Engineer: The target is an (S)-ureidoglycine aminohydrolase cupin domain-containing protein from Pseudonocardia: MSQLLGNAFSAELDWKPKTPTLRTGARYLDSLTADTAVDVWGAEVGEYEGVTADEIFVVLEGKAEVTFHRTGETIVIGPGDIVRLFAGDTDTWRTIETIRKVSFYVPPVESGS

The starting antibody Fv, numbered sequentially along each chain, is: VH: QVQLQHSGGGLEQPGGSLRISCAASGFTFSKFALSWVRQAPGKGLQWVSTILASGVSTHYADSVRGRFTVSRDTSKNMVYLQMNSLRVEDTALYYCVKYDAEQSFWGQGTLVTVSS VL: DIQMTQSPATLSVSPGETVTLSCRASQSIGDGVAWYRHKAGQAPMILVSGASTRPSGAPARFSGSGYGTEFTLTITSLQSEDFAVYYCLQYYSLRRTFGQGTKVEVK

Predicted complex (target, then binder):
């Protein structure tokens, strides 16, 4: 059994429509535990809204603006950026250059976070 | 400290146009969405429009879609609401609003009156 | 859009009373609710955010609760400035929506 799960830059993503005009894609690599997983994810140029999960991701390619609805704050992300998301929120992604990221789904933080 | 200052209100006829403005200071303007909220006489608060940080993403209440345009100028820290094809029911006190995690910041409001 | 329904529409009470206002969302919004007091001629004042968190500057007599679709604001020992209109707001979605308001008036 190989301990190499894959290559985040070259993994072939399963692209599906997210809106009428753009797709998002994913490649599941492993379910580390019941509450954790790792995948490679991508999003085409365009804008869409989503529900956040408990996640840490590293951007490998592309550029996007992410607006968190709770605060209205926008961050700009690109290669090398590491972002922590929390479940239970919503956001808007405006992908400027096609995104590729590796995502680690993590357990929820304990109360007060 | 966050400050939102309004200008541009006034009286218009139905079918007319008006632009109202909001000057922002005390926060990193280029990172935050801003919203317009209005209150008609004797009525409740109504969300009108939101513009995201880049100025590209805009959102409107159904009652104003196609008639109002929200825009921003990051070099001047300004948000604008261009109101076209005005109707009597657009008469309201219009607020510019910035939200935060636990707070919201409201301008003083500007009155728009639409009557013949 | 997410609809926010407030009850009652009007509440007639005396100073010093304790009251509870209600707000219901048309879909689950977690804790993404804020409560505002709005007095004529002033900007709305936030009293509660995150369903139950009292922001800095909000009087201690205001408390909120709820999760999902049902939310309440409790005002203990009403003061003269509390005779006003109260709004709930959902900020779970970027398309913010207000409840229609509850007017608290002197009996």
């Amino acid at each position: 059994m190989s301990q190499l799960l894959g290559n985040a830059f070259s993994a072939e993503l399963d692209w599906k429509p997210k809106t009428p005009t753009l797709r998002t894609g994913a490649r599941y690599l492993d379910s580390l535990t019941a509450d954790t997983a790792v995948d490679v994810w991508g999003a085409e140029v365009g804008e869409y809204e989503g529900v956040t999960a408990d996640e840490i991701f590293v951007v490998l390619e592309g550029k996007a603006e992410v607006t968190f609805h709770r605060t209205g704050e926008t961050i700009v992300i690109g290669p090398g950026d590491i972002v922590r998301l929390f479940a239970g929120d919503t956001d808007t992604w405006r992908t400027i250059e096609t995104i590729r990221k590796v995502s680690f789904y993590v357990p929820p933080v304990e109360s007060g976070s | 400290q966050v400050q939102l200052q309004h200008s541009g209100g006034g009286l218009e006829q139905p079918g007319g146009s008006l632009r109202i403005s909001c000057a922002a200071s005390g926060f990193t303007f280029s990172k935050f969405a801003l919203s317009w909220v209005r209150q008609a006489p004797g009525k409740g608060l109504q969300w009108v429009s939101t513009i995201l940080a880049s100025g590209v993403s805009t959102h409107y209440a159904d009652s104003v879609r196609g008639r109002f345009t929200v825009s921003r100028d990051t070099s001047k820290n300004m948000v604008y609401l261009q109101m076209n094809s005005l109707r009597v029911e657009d008469t309201a006190l219009y607020y510019c609003v910035k939200y935060d995690a636990e707070q919201s910041f409201w301008g003083q409001g500007t009155l728009v009156t639409v009557s013949s | 859009d997410i609809q926010m329904t407030q009850s009652p529409a009007t509440l007639s009470v005396s100073p010093g009373e304790t009251v509870t206002l209600s707000c219901r969302a048309s879909q689950s919004i977690g804790d993404g609710v804020a409560w505002y007091r709005h007095k004529a001629g002033q900007a709305p004042m936030i009293l509660v955010s995150g369903a139950s968190t009292r922001p800095s500057g909000a009087p201690a007599r205001f408390s909120g609760s709820g999760y999902g679709t049902e939310f309440t604001l409790t005002i203990t020992s009403l003061q003269s400035e509390d005779f006003a209109v109260y709004y709930c707001l959902q900020y779970y979605s970027l398309r913010r929506t207000f409840g229609q308001g509850t007017k608290v008036e002197v009996k």

Analyst: All structures and outcomes here come from computation, not experiment.

Engineer: What happens with VH F32→T and VH A33→H?

Analyst: Predicted affinity is far lower. In the starting design, VH F32 rests against target E73, while VH A33 sits against target G72 and shares a backbone hydrogen bond with it. The variant has no reliable pose. Histidine may crowd that close approach, but the swaps cannot be judged separately.

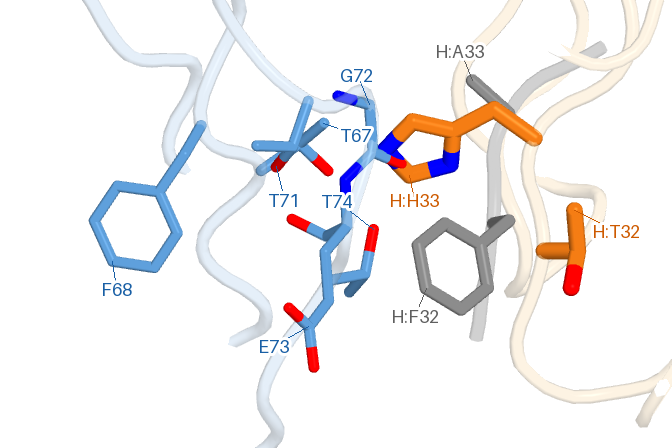
VH F32→T and A33→H laid onto the earlier pose near target G72 and E73, with old side chains gray, new ones orange and target residues blue. Each close-up shows one of several predicted models, with close polar atoms joined by dashes; the description keeps to bonds found in a majority of the models.

Engineer: How about VH L52→F with VL Y91→R?

Analyst: The pair is predicted to be tolerated, with no gain, so the starting design stays the parent. VH F52 covers target T67 and T92 as leucine does. VL R91 trades the tyrosine's packing and hydrogen bond with target R70 for a bond to that residue's backbone.

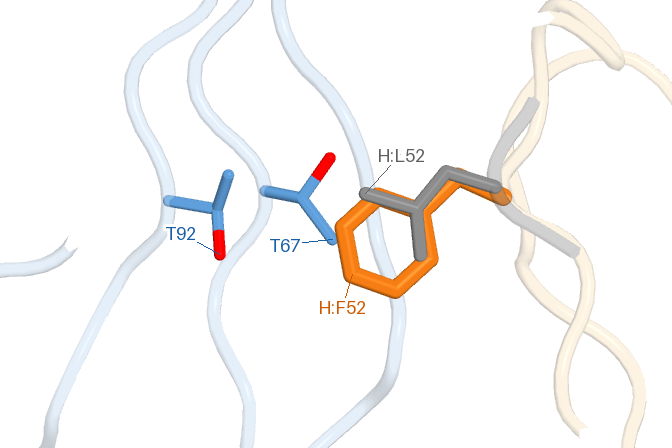
VH L52→F beside target T67 and T92.

Engineer: What does VL G30→L do?

Analyst: It is expected to enhance affinity, and it becomes the parent. Glycine has no stable contact, whereas leucine reaches target V51, a plausible hydrophobic partner. Elsewhere, VH H59 gains a hydrogen bond to target E47, VH A101 meets target R70, and VL L94 meets target T92.

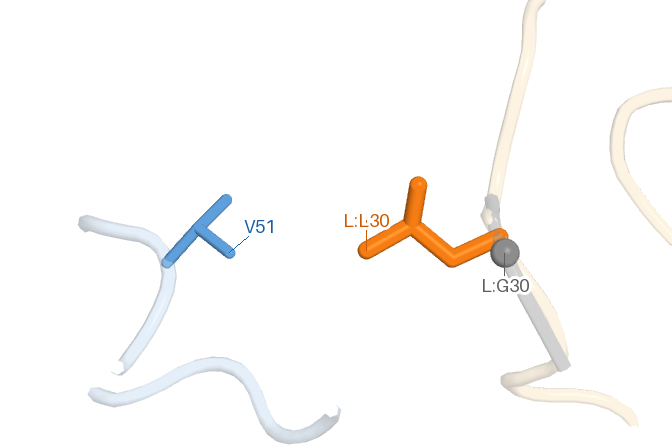
VL G30→L near target V51, with the old binder laid onto the new pose.

Engineer: On that parent, what about VH F32→R and VL Y91→H?

Analyst: Together they are predicted to impair binding. VH R32 keeps the contact with target E73 and bonds to the backbone of target T71. VL H91 still lies against target R70 but lacks the tyrosine's hydrogen bond. The new links from VH H59 and VL L94 also disappear, and these losses may outweigh the added bond.

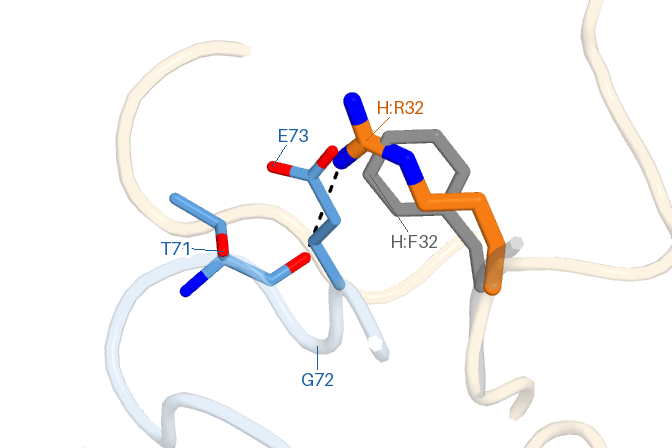
VH F32→R beside target T71, G72 and E73.

Engineer: And VH S57→D with VH H59→E?

Analyst: This is predicted to be highly damaging. Both parent residues hydrogen-bond to target E47, and the variant finds no dependable pose. Placing carboxylates beside a glutamate probably replaces those bonds with repulsion.

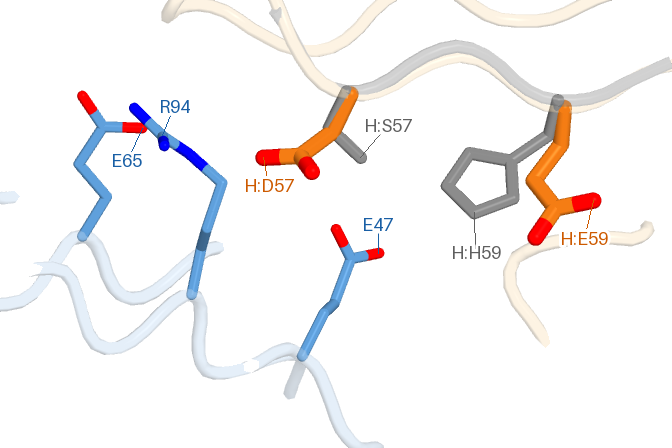
VH S57→D and H59→E laid onto the earlier pose near target E47, E65 and R94.

Engineer: How do VH F32→Y and VH L52→I fare?

Analyst: They are expected to reduce affinity sharply. In the parent, VH F32 lies on target E73 and VH L52 on target T67. An added hydroxyl and a shifted branch look conservative, yet no trustworthy pose emerges, and the contacts do not say why.

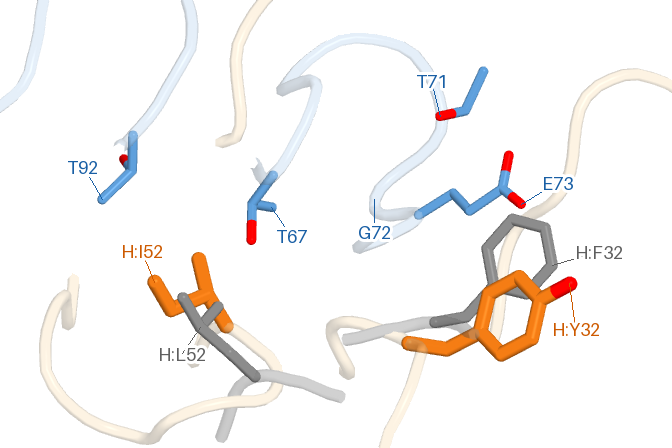
VH F32→Y and L52→I near target T67, E73 and T92.

Engineer: What comes of VH A53→Y with VL L94→S?

Analyst: Predicted affinity is much lower. VH Y53 extends the alanine's contact with target T74 to E65 and V76. VL S94 keeps the backbone bond to target E49 and adds another bond there, but gives up leucine's packing against target H69 and T92. That lost cover may matter more than the additions, or the tyrosine may be too bulky.

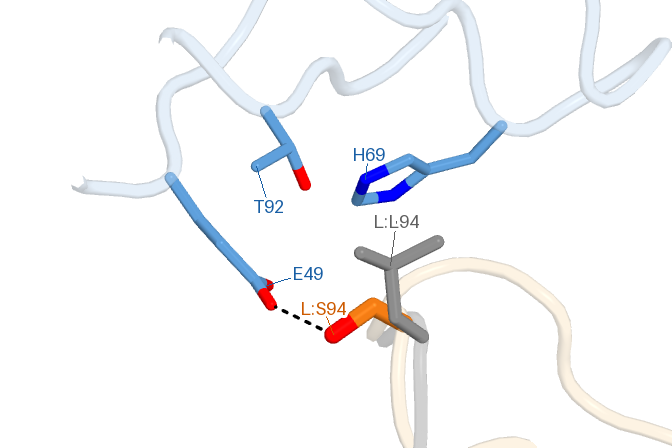
VL L94→S beside target E49, H69 and T92.

Engineer: What about VL D31→N and VL G32→A?

Analyst: These are predicted to improve binding, and both enter the parent. VL D31's salt bridge with target R70 goes, and the asparagine only brushes target G88. Neither residue at VL 32 holds a steady contact. However, VH D100 now meets target T71, VH E102 meets target R70, and VL L30 meets target G88. The benefit may be indirect, through how the loops settle.

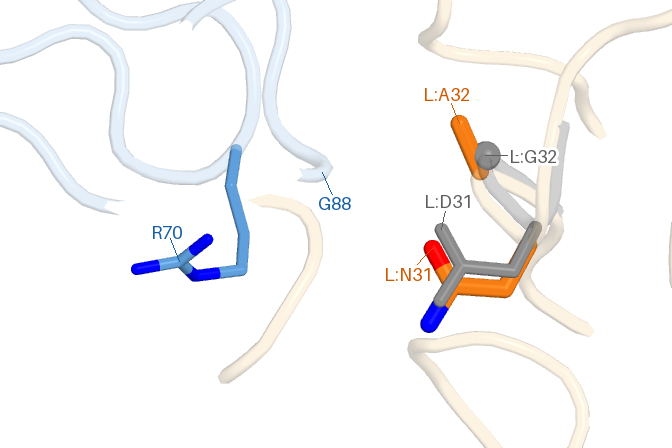
VL D31→N and G32→A near target R70 and G88.

Engineer: What does VH D100→R do by itself?

Analyst: It is predicted to impair binding severely. Aspartate lies against target T71, and arginine touches both T71 and E73, but the antibody adopts a different pose. Although a positive charge near E73 looks attractive, the long side chain may not fit the parent's arrangement.

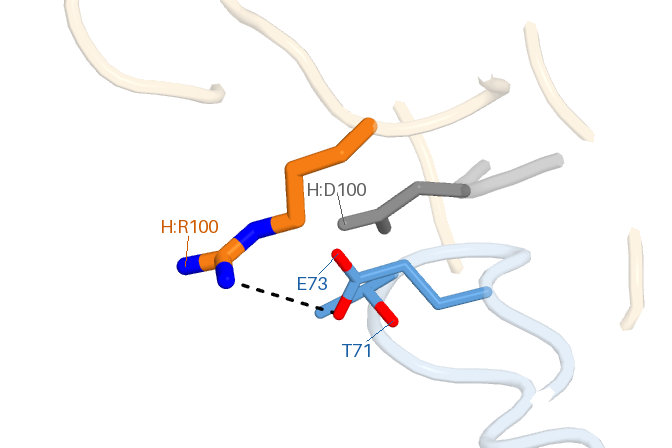
VH D100→R near target T71 and E73, with the old binder laid onto the new pose.

Engineer: And VH F32→L together with VH S57→K?

Analyst: A large drop in affinity is predicted. The parent has VH F32 against target E73 and VH S57 bonded to target E47, while the variant cannot be placed reliably. Lysine complements E47 in charge but may be too long for the serine's spot. Either swap could be responsible.

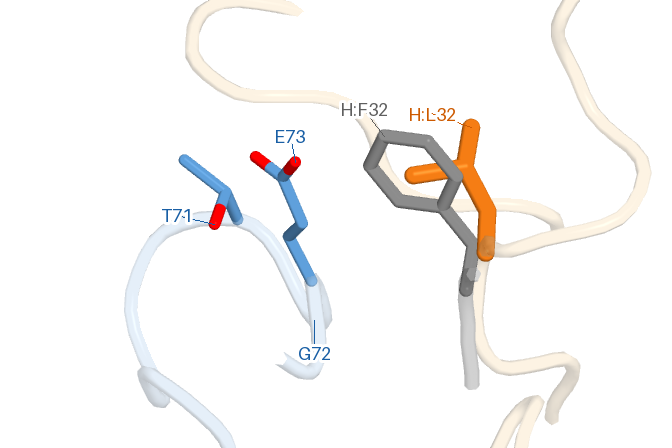
VH F32→L laid onto the earlier pose beside target T71, G72 and E73.

Engineer: What if VH L52→I is made alone?

Analyst: That is expected to reduce affinity. Leucine sits firmly on target T67, which isoleucine only grazes. Contacts also vanish between VH A53 and target T74, VH E102 and target R70, and VL L94 and target T92. Branching next to the backbone probably suits this site poorly, since both leucine and phenylalanine branch farther out and reach T67.

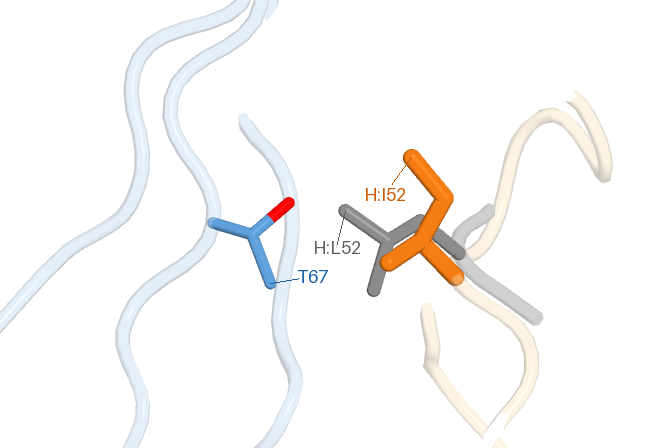
VH L52→I beside target T67.

Engineer: How about VH Y99→F with VL L30→M?

Analyst: The pair is predicted to be advantageous and is carried into the parent. VH Y99 lies against target H69 and G72, with a backbone bond to G72, whereas phenylalanine only skims target R70, T71 and G72. At VL 30, the contact moves from target G88 to V51, and VH E102's packing on target R70 is lost. Flexible methionine may suit V51, but the contacts do not clearly explain the gain.

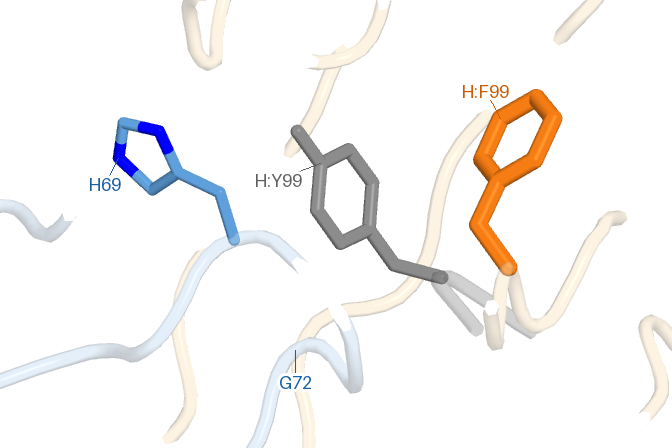
VH Y99→F near target H69 and G72.

Engineer: What happens with VH F32→N and VL S93→K?

Analyst: Predicted affinity is about unchanged, so the parent stands. VH N32 has only faint contact with target T71 to E73, in place of the ring's packing on E73. VL K93 loses the serine's hydrogen bond to target E49, while VL M30 picks up target G88. Evidently the ring at VH 32 is not indispensable in this combination.

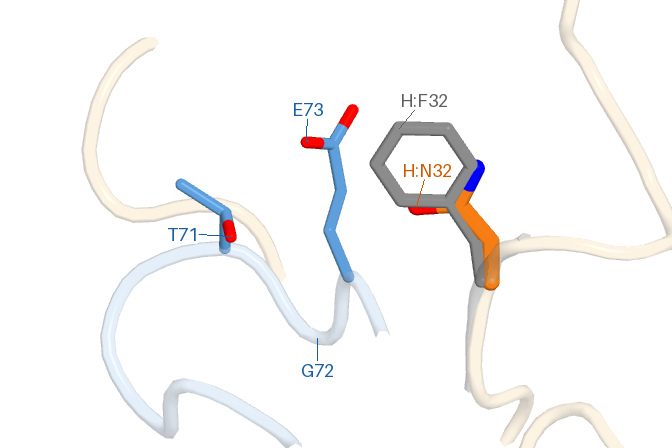
VH F32→N beside target T71, G72 and E73.

Engineer: And VH L52→S with VL M30→N?

Analyst: Predicted affinity is lower. VH S52 no longer holds target T67, and VL N30 exchanges packing on target V51 for a bond to the backbone of target G88. VL L94 now touches T67 but loses its backbone bond to target E49, and VH F99 settles against target R70. Small polar residues seem poor substitutes for the lost nonpolar contacts.

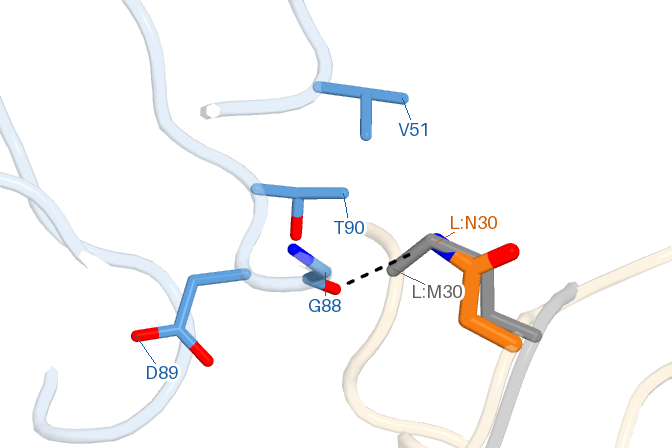
VL M30→N near target V51, G88, D89 and T90.

Engineer: What about VH L52→I paired with VL Y91→L?

Analyst: They are predicted to be very damaging. Isoleucine again has only a weak hold on target T67, and VL L91 merely brushes target R70, where tyrosine packs. VH A53 and D100 lose their contacts, and VH A101 loses its backbone bond to R70. New contacts, including a bond from VL N31 to R70, apparently do not compensate. The drop exceeds that of isoleucine alone, which implicates VL L91, though the parent has since changed.

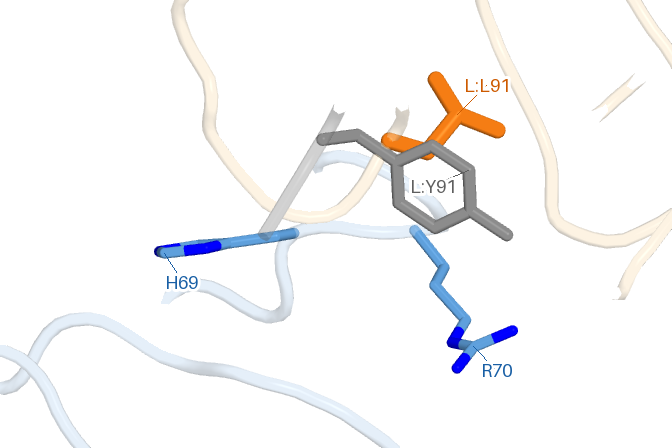
VL Y91→L beside target H69 and R70.

Engineer: How do VH V56→D and VH A101→G fare?

Analyst: They are expected to reduce affinity greatly. VH V56 rests on target R94, but aspartate forms no salt bridge there and only grazes target K63. VH G101 loses the alanine's packing and backbone bond with target R70, and VH D100 leaves target T71. Glycine may loosen CDR-H3, though its share of the loss is unclear.

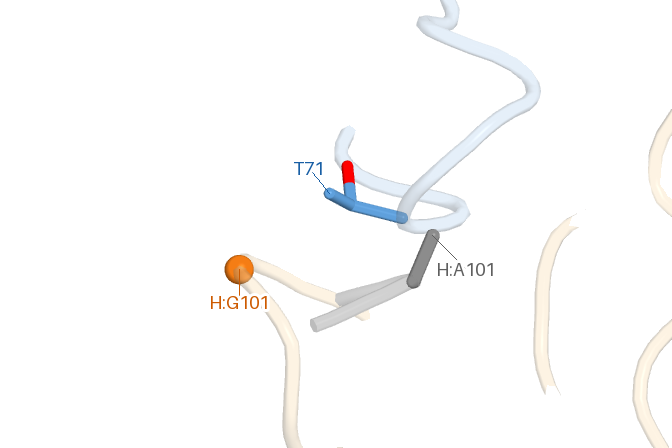
VH A101→G near target T71, with the old binder laid onto the new pose.

Engineer: What comes of VH F99→D with VH D100→S?

Analyst: Binding is predicted to be badly impaired, and no credible pose is found. In the parent, VH F99 lightly touches target R70 to G72 and VH D100 lies against T71. The aromatic ring may help shape CDR-H3 in a way a small, charged residue cannot.

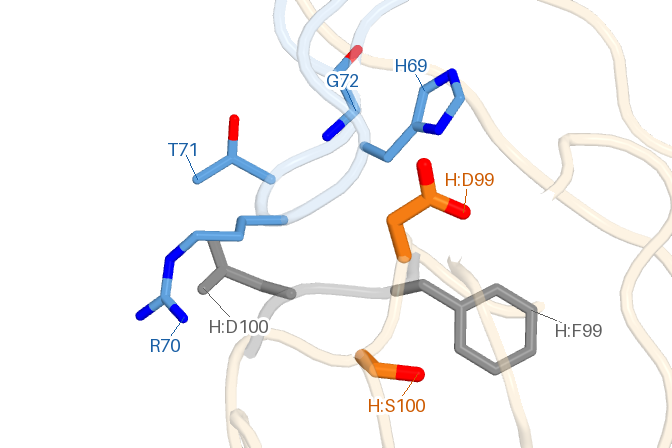
VH F99→D and D100→S laid onto the earlier pose near target H69, R70, T71 and G72.

Engineer: And VH A53→N with VL Y92→N?

Analyst: These are predicted to impair binding. VH N53 keeps the alanine's contact with target T74, although VH S54 loses its hydrogen bond to target E65. VL N92 retains the backbone bonds to target H69 and T90 but not the ring's packing on V51 and T90. Backbone bonds alone may leave that patch underused.

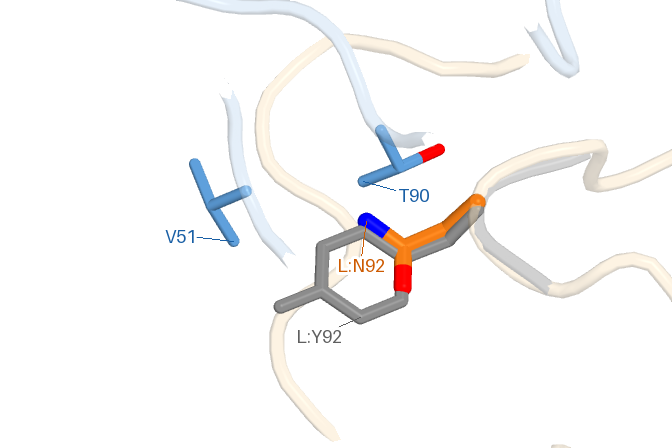
VL Y92→N beside target V51 and T90.

Engineer: Which design is best overall?

Analyst: It is the parent carrying VH Y99→F and VL G30→M, D31→N and G32→A. Its predicted affinity is far higher than the starting design's, and its interface is modelled with confidence: VH: QVQLQHSGGGLEQPGGSLRISCAASGFTFSKFALSWVRQAPGKGLQWVSTILASGVSTHYADSVRGRFTVSRDTSKNMVYLQMNSLRVEDTALYYCVKFDAEQSFWGQGTLVTVSS VL: DIQMTQSPATLSVSPGETVTLSCRASQSIMNAVAWYRHKAGQAPMILVSGASTRPSGAPARFSGSGYGTEFTLTITSLQSEDFAVYYCLQYYSLRRTFGQGTKVEVK

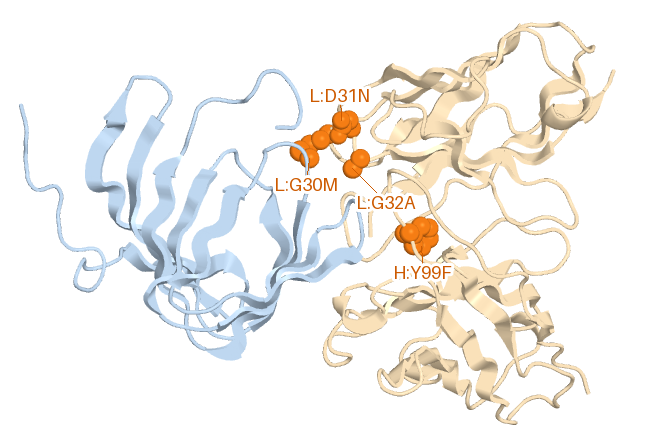
The final complex, with the target pale blue, the binder pale orange and side chains that differ from the start as orange spheres.

Engineer: So what does this target want from a binder?

Analyst: The predictions favor a close fit along target H69 to T74. Backbone bonds come from VH K31, A33 and A101 and from VL Y92, while VL R96 bonds to the target's H69 backbone. Target R70 is held by VL Y91, VH A101 and a salt bridge from VH E102. VH F32 covers target E73, and VH D100 meets target T71, with an aromatic residue favored at VH 99.

Around that core, they favor nonpolar cover: methionine or leucine at VL 30 and tyrosine at VL 92 for target V51, leucine at VL 94 for target H69 and T92, leucine or perhaps phenylalanine at VH 52 for target T67, and valine at VH 56 for target R94. The target's glutamates take neutral hydrogen-bond partners, with VH S57 and H59 at E47, VH S54 at E65 and VL S93 at E49.

They disfavor isoleucine at VH 52 and arginine at VH 100. On the weaker evidence of paired swaps, they also disfavor acids facing target E47, bulk at VH 33 or 53, and trading the nonpolar cover for small polar side chains. An opposite charge nearby is not enough to improve predicted binding, and shape seems to matter at least as much.